Target, a bacterial ASCH domain-containing protein: MLIPRALLDRIGGGEVTLAFRRWVKPTVKTGGTLKTAIGVLDIVRVEETAAESITEADAVSAGAPSLAVLLGELERRTGTLYRIELAYREPDPRIALREDDELSDEEFRGLAKRLHGMDQRAAGGAWTRRVLTGIERHPMQAAGDLAAQLGFEKEWLKTHVRKLKNLGLTVSHHPGYTLSPRGRTVLARLGR

Starting design, a 64-residue minibinder: MSIEEEFYKAVEEKGELDNELIAKFFRKARPDEPEETKDEFVDQMEDQIDFISAKEFWEILKNY

In silico complex, binder last:
């Protein structure tokens, strides 16, 4: 299930609590979770519904401009109509990790070994320190411009920055990236 | 071989599901969509792609 960023912020604020989707096969289930740019959402309920059952209040709770706009968007799709109840559960666990910059020598050694392994597996050669340094020097630079400056393809860079983000070393913005407190500490210790 | 089967083979050969593969197979599955729609799709996948299977990804693509 995919949710536009503008709706995600309103879900995090509690304004948006519903989604309506027309699907052949749903990709979420009642009691499941969904990882998003704002963190983890609970999928409270997924149920089949009919267009006639959707109210103006439902359209507001789904963050739609109006019921007419919502129904018009759903009409362009094929499949079964679903009403999805969703709620913000917790921040992305990577947020807490990126603030963890008090690394023991053992923790740092383990992380450095993991970065070295990433560099060894890369067909184009070592990249982890180049990418971290590039982000440090060019904070908030759009991914396409940063990729061009570092000599990488845009989608390659985005995939590889995400690998560093999963270790808590980077923060994604719109646009671009910054180093986390953890990422700054790791980069400084790698350089020495 | 279907586009779906090509996709599973490509993921197996690469050993991972990455942005290059999802962008490539979005274009193959939806040749008439503008590049901006592909960019939105790739951006929305960012936080899920490392935690889903190739099969789960394909269902998300079909539903988009």
């Amino acid at each position: 299930m995919l949710i536009p960023r503008a709706l995600l912020d309103r879900i995090g604020g509690g304004e948006v609590t519903l989604a309506f989707r027309r699907w052949v096969k749903p990709t979420v289930k009642t009691g499941g979770t969904l990882k998003t740019a704002i963190g983890v959402l609970d999928i409270v309920r997924v149920e089949e519904t009919a267009a006639e059952s959707i109210t103006e209040a439902d359209a507001v709770s789904a963050g739609a401009p109006s019921l007419a706009v919502l129904l018009g968007e759903l009409e362009r799709r094929t499949g079964t109509l679903y009403r999805i109840e969703l709620a913000y559960r917790e921040p992305d666990p990577r947020i807490a990790l990126r603030e963890d910059d008090e690394l023991s020598d053992e923790e740092f050694r383990g992380l450095a070994k993991r970065l070295h392994g990433m560099d060894q597996r890369a067909a184009g050669g070592a990249w982890t320190r180049r990418v971290l340094t590039g982000i440090e020097r060019h904070p908030m630079q759009a991914a396409g411009d940063l990729a061009a400056q570092l000599g990488f393809e845009k989608e390659w860079l985005k995939t590889h920055v995400r690998k560093l983000k999963n270790l808590g070393l980077t923060v994604s913005h719109h646009p671009g990236y910054t180093l986390s407190p953890r990422g700054r500490t790791v980069l400084a210790r790698l350089g020495r | 071989m279907s586009i779906e089967e090509e996709f599973y083979k490509a993921v197996e050969e690469k050993g991972e599901l990455d942005n290059e593969l999802i962008a490539k197979f979005f274009r193959k599955a939806r040749p008439d969509e503008p590049e901006e729609t592909k960019d939105e799709f790739v951006d929305q996948m960012e936080d899920q792609i490392d935690f889903i299977s190739a099969k789960e990804f394909w269902e998300i693509l079909k539903n988009y």

The site spans the target's N-terminus, the nearby W23, K25 and T27, residues L34 to A37, and a lysine- and arginine-rich helical stretch from K154 to N166. All structures and binding effects here are computed, not measured. Each step mutates the parent sequence, meaning the best binder so far.

Is M45S tolerated without loss of affinity?

Prediction: No, affinity drops sharply. M45, in binder helix 3, rests against target L2, and the serine variant cannot be placed reliably on the target. Serine is probably too small and polar to cover that leucine.

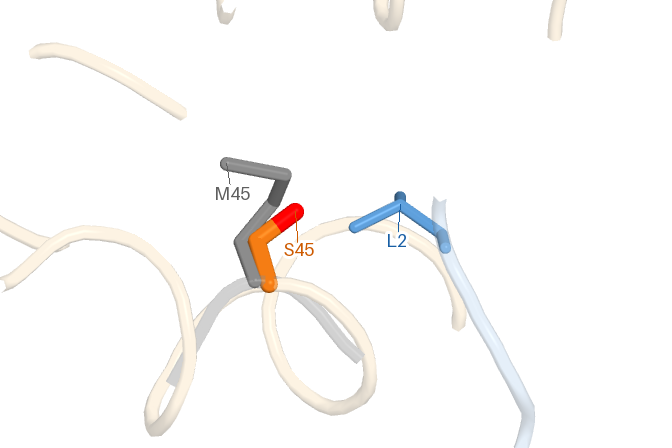
M45S near target L2, with the old side chain gray, the new one orange and target residues blue. Each close-up shows one of several predicted models, with close polar atoms joined by dashes; the discussion ignores those that don't recur across predictions.

Say we engineer E20A and E46A into the binder. Gain, loss, or no real change?

Prediction: A large loss. E20 in helix 2 touches target E155 and lies near the like-charged E153, while E46 in helix 3 grazes target R162 and K165. No dependable complex emerges, and these modest contacts do not reveal which alanine is responsible.

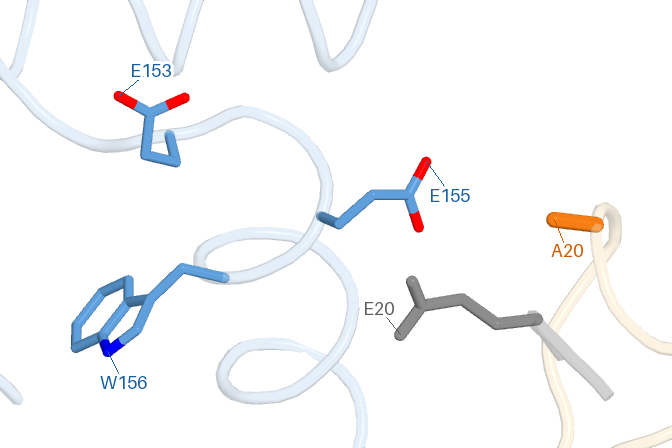
E20A with target E153, E155 and W156.

Could you tell me whether E46D gains or loses affinity relative to the parent sequence?

Prediction: Neither. The shorter acid turns glancing contacts with target R162 and K165 into salt bridges, yet this brings no clear benefit, so E46 stays.

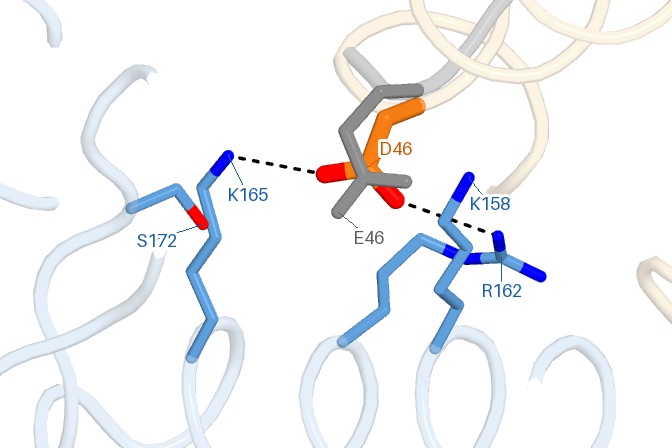
E46D with target K158, R162, K165 and S172.

What happens to affinity when Q48M is introduced?

Prediction: It falls steeply, and the binding geometry becomes uncertain. Q48 in helix 3 lies against target L34 and hydrogen-bonds to the backbone of target M1. Methionine offers similar bulk but no amide, so that bond probably matters.

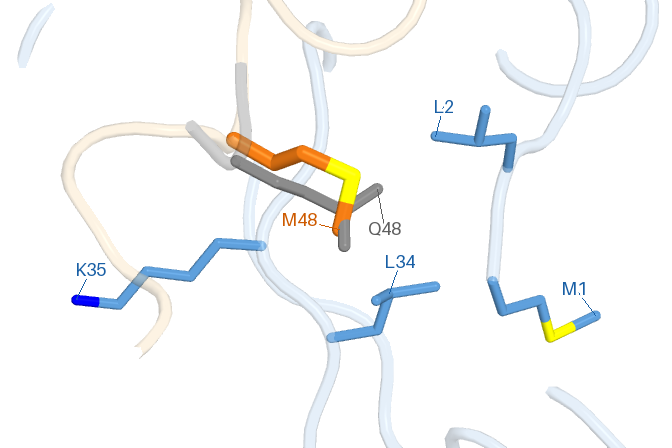
Q48M with target M1, L2, L34 and K35.

Is the combined effect of D47L and N63H enhancing, neutral or detrimental?

Prediction: Strongly detrimental, with no trustworthy complex. D47 in helix 3 forms salt bridges with target R94 and K165 and hydrogen-bonds to the A37 backbone, none of which leucine can do. N63 in helix 4 touches target W23 and bonds to the K25 backbone. Either mutation could be the cause.

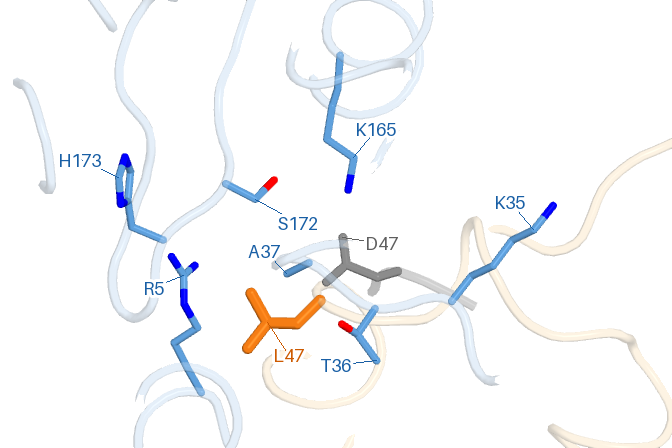
D47L with target K35, T36, A37 and K165.

Are E20Y and I60L together expected to increase affinity?

Prediction: No, a large decrease is expected, and the model cannot settle on a placement. Tyrosine adds a bulky ring beside target E155, while leucine reshapes a helix 4 side chain that fits against target L2 and T27. Their effects cannot be separated.

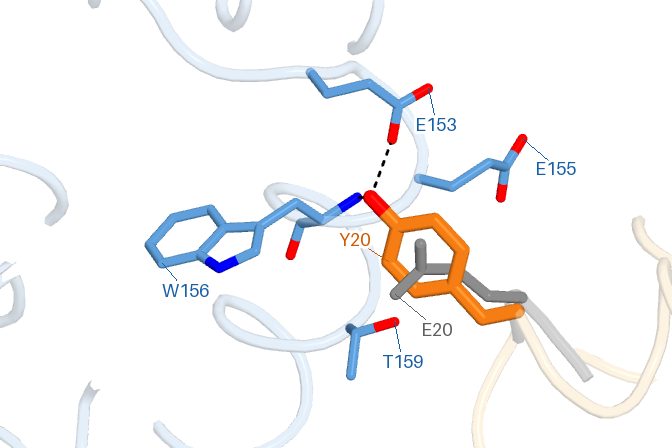
E20Y with target E153, E155, W156 and T159.

Is E59D tolerated without loss of affinity?

Prediction: Yes, and affinity even improves. E59 in helix 4 merely leans on target K25, whereas aspartate also forms a salt bridge with it. The shorter side chain apparently positions the charge better. Binder D43 also picks up contact with target H174. E59D joins the parent sequence.

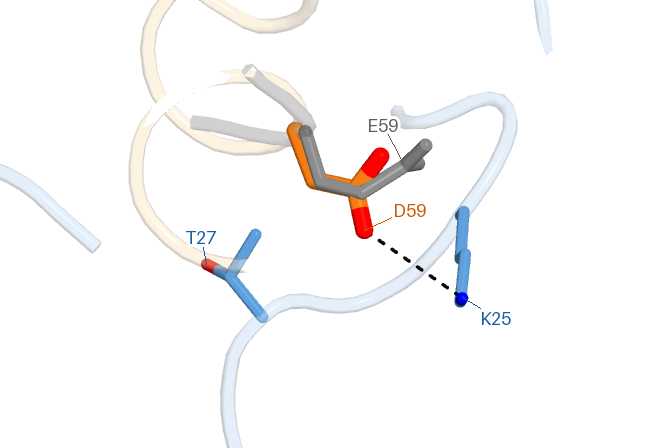
E59D with target K25 and T27.

Suppose we build in D59H and Y64I. Does binding gain, lose or stay level?

Prediction: It loses heavily. H59 reaches target T27 and the P26 backbone but gives up the K25 salt bridge. At the binder's C-terminus, I64 still touches target L2 but drops the backbone hydrogen bond to R77. Binder K38 and D39 also lose salt bridges to target E155 and K154. The new contacts seem poor compensation, though neither mutation can be singled out.

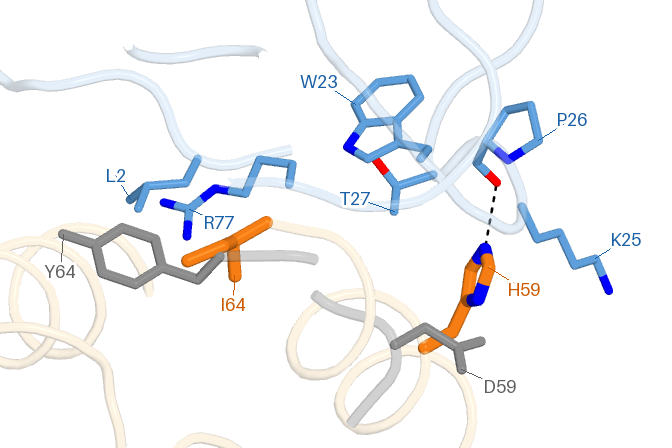
D59H and Y64I with target L2, K25, P26, T27 and R77.

Would a variant carrying D39E and F41V gain or lose affinity?

Prediction: It loses a great deal, leaving no credible binding arrangement. In helix 3, D39 pairs with target K154 and F41 covers target L2. Glutamate keeps the charge but changes its reach, and valine offers much less hydrophobic surface than phenylalanine. Either or both may hurt.

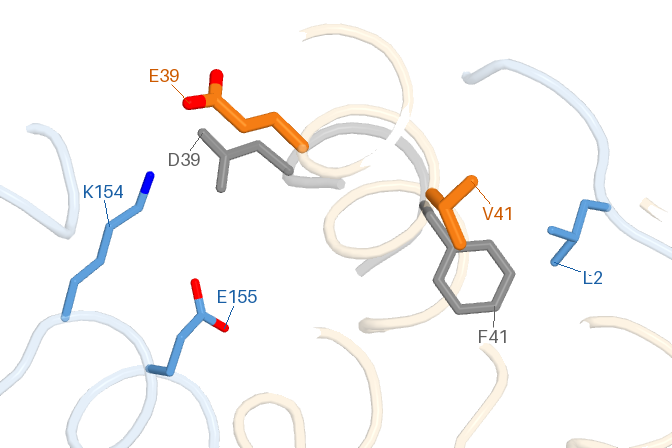
D39E and F41V with target L2, K154 and E155.

What happens to affinity when the binder receives E20M?

Prediction: It falls. Methionine keeps the contact with target E155 and adds one with W156, a seemingly suitable partner for a nonpolar chain. The contacts do not explain the decline, and E20 stays.

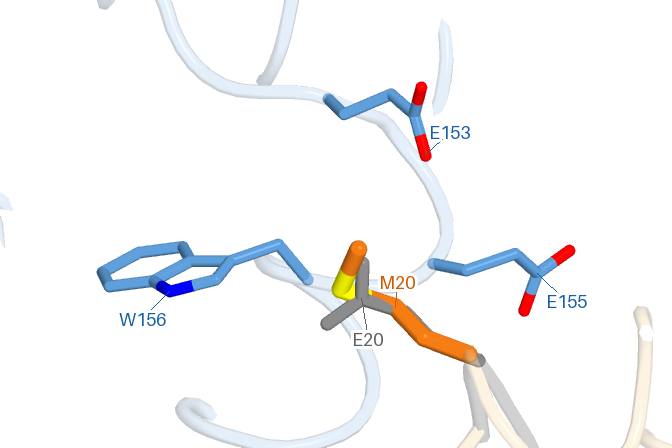
E20M with target E153, E155 and W156.

How would you classify Y64D: enhancing, neutral or detrimental?

Prediction: Enhancing. Like tyrosine, the terminal aspartate touches target L2 and bonds through its backbone to R77. It also nestles against W23 and hydrogen-bonds to W23 and T27, while binder N63 shifts its packing from W23 to K25. A small hydrogen-bond acceptor appears to suit this spot better than a ring. Y64D is carried forward.

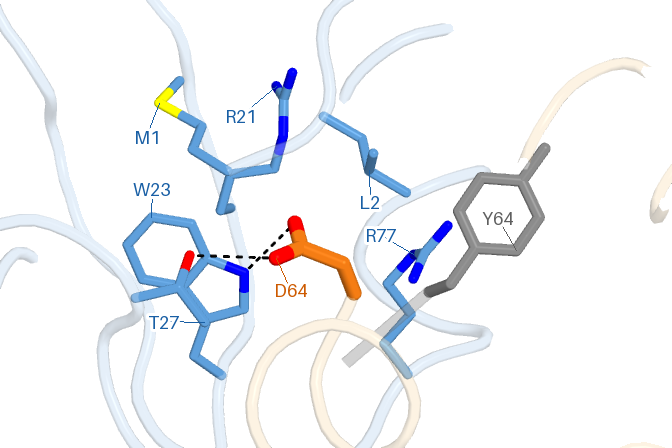
Y64D with target L2, W23, T27 and R77.

Is the pair E46W and D47T expected to raise affinity?

Prediction: No, a steep drop is expected, with no convincing docked structure. In the current parent, E46 pairs with target K165 and hydrogen-bonds to S172 and H174, while D47 bridges R94 and K165. Removing both acids from this basic patch is a plausible cause, as is tryptophan's bulk.

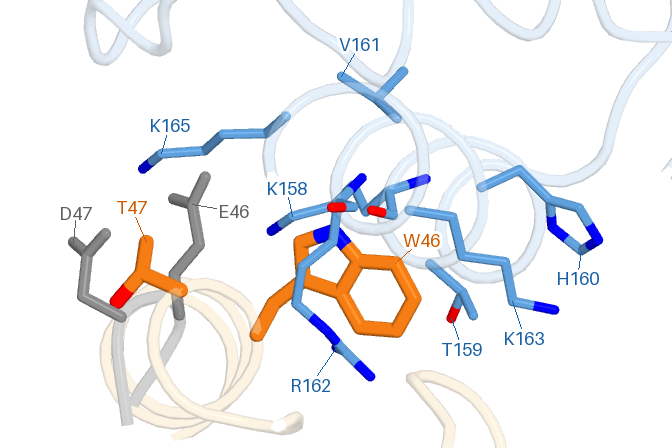
E46W and D47T overlaid on the parent's pose, with target K158, R162 and K165.

Can the binder tolerate D47E without losing affinity?

Prediction: No, much affinity is lost. Glutamate retains the salt bridges to target R94 and K165 but not the hydrogen bond to the A37 backbone. Elsewhere, binder L17 and D39 lose their links to target R162 and K154. Charge alone seems insufficient here, and aspartate's length probably matters.

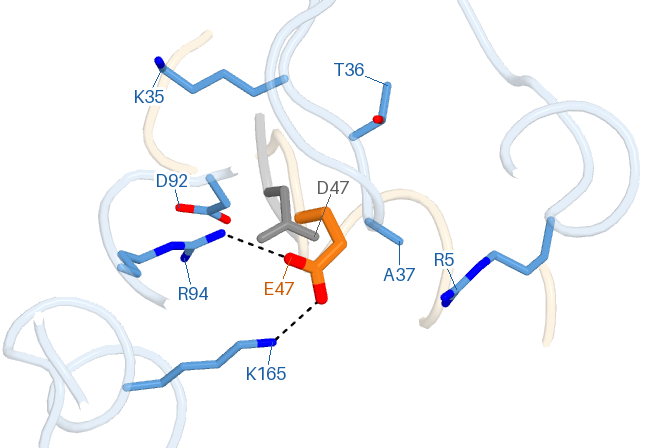
D47E with target T36, A37, R94 and K165.

Say we put Q44I into the binder. Gain, loss, or no real change?

Prediction: A large loss. Q44 in helix 3 lies along target L2, I3 and P4, but isoleucine reaches only L2. Binder E46 also loses its bonds to target K165 and S172, suggesting that the shorter, branched residue disturbs how the helix sits.

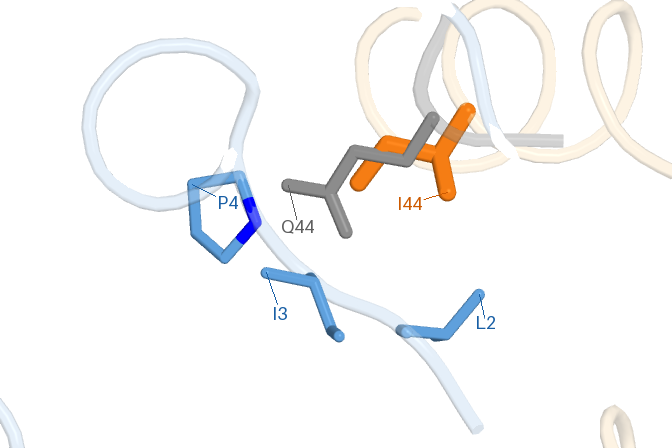
Q44I with target L2, I3 and P4.

Could you tell me whether N19E with E20M gains or loses affinity?

Prediction: It gains. In helix 2, N19 hydrogen-bonds to target E155, T159 and R162. E19 gives up the E155 bond but keeps those to T159, touches K158 and forms a salt bridge with R162. M20 lies against target E155, W156 and T159. Since E20M alone hurt an earlier parent, the gain may come from E19 or from the pairing, but N19E is never tested alone. Both are kept.

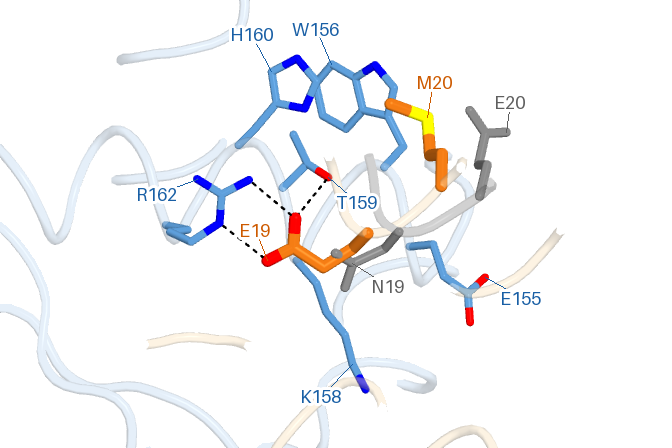
N19E and E20M with target E155, W156, K158, T159 and R162.

The best design overall carries N19E, E20M, E59D and Y64D. It is predicted to bind far better than the starting design, with a confidently modelled interface.

Final sequence: MSIEEEFYKAVEEKGELDEMLIAKFFRKARPDEPEETKDEFVDQMEDQIDFISAKEFWDILKND

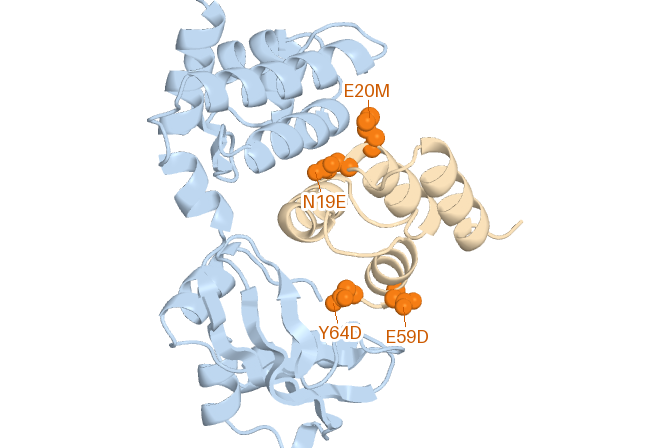
The final complex, with the target pale blue, the binder pale orange and the mutated side chains as orange spheres.

So what does this target want from a binder?

The predictions favor hydrophobic cover for target L2, supplied by binder F41, M45 and I60, although only M45 is tested alone. Beside these, they favor glutamine at 44 and 48, fitting along the target's N-terminus.

They also favor acids of the appropriate length facing the target's basic and hydrogen-bonding groups: aspartate at binder 47 for R94, K165 and the A37 backbone, at 59 for K25, and at 64 for W23 and T27. Position 46 accepts either acid. Glutamate at 19, facing target R162, is favored together with methionine at 20, facing W156.

The changes to avoid are trading M45 for a small polar residue, making Q44 or Q48 nonpolar, lengthening D47, introducing M20 alone and, on less direct evidence, removing the acids at 46 and 47.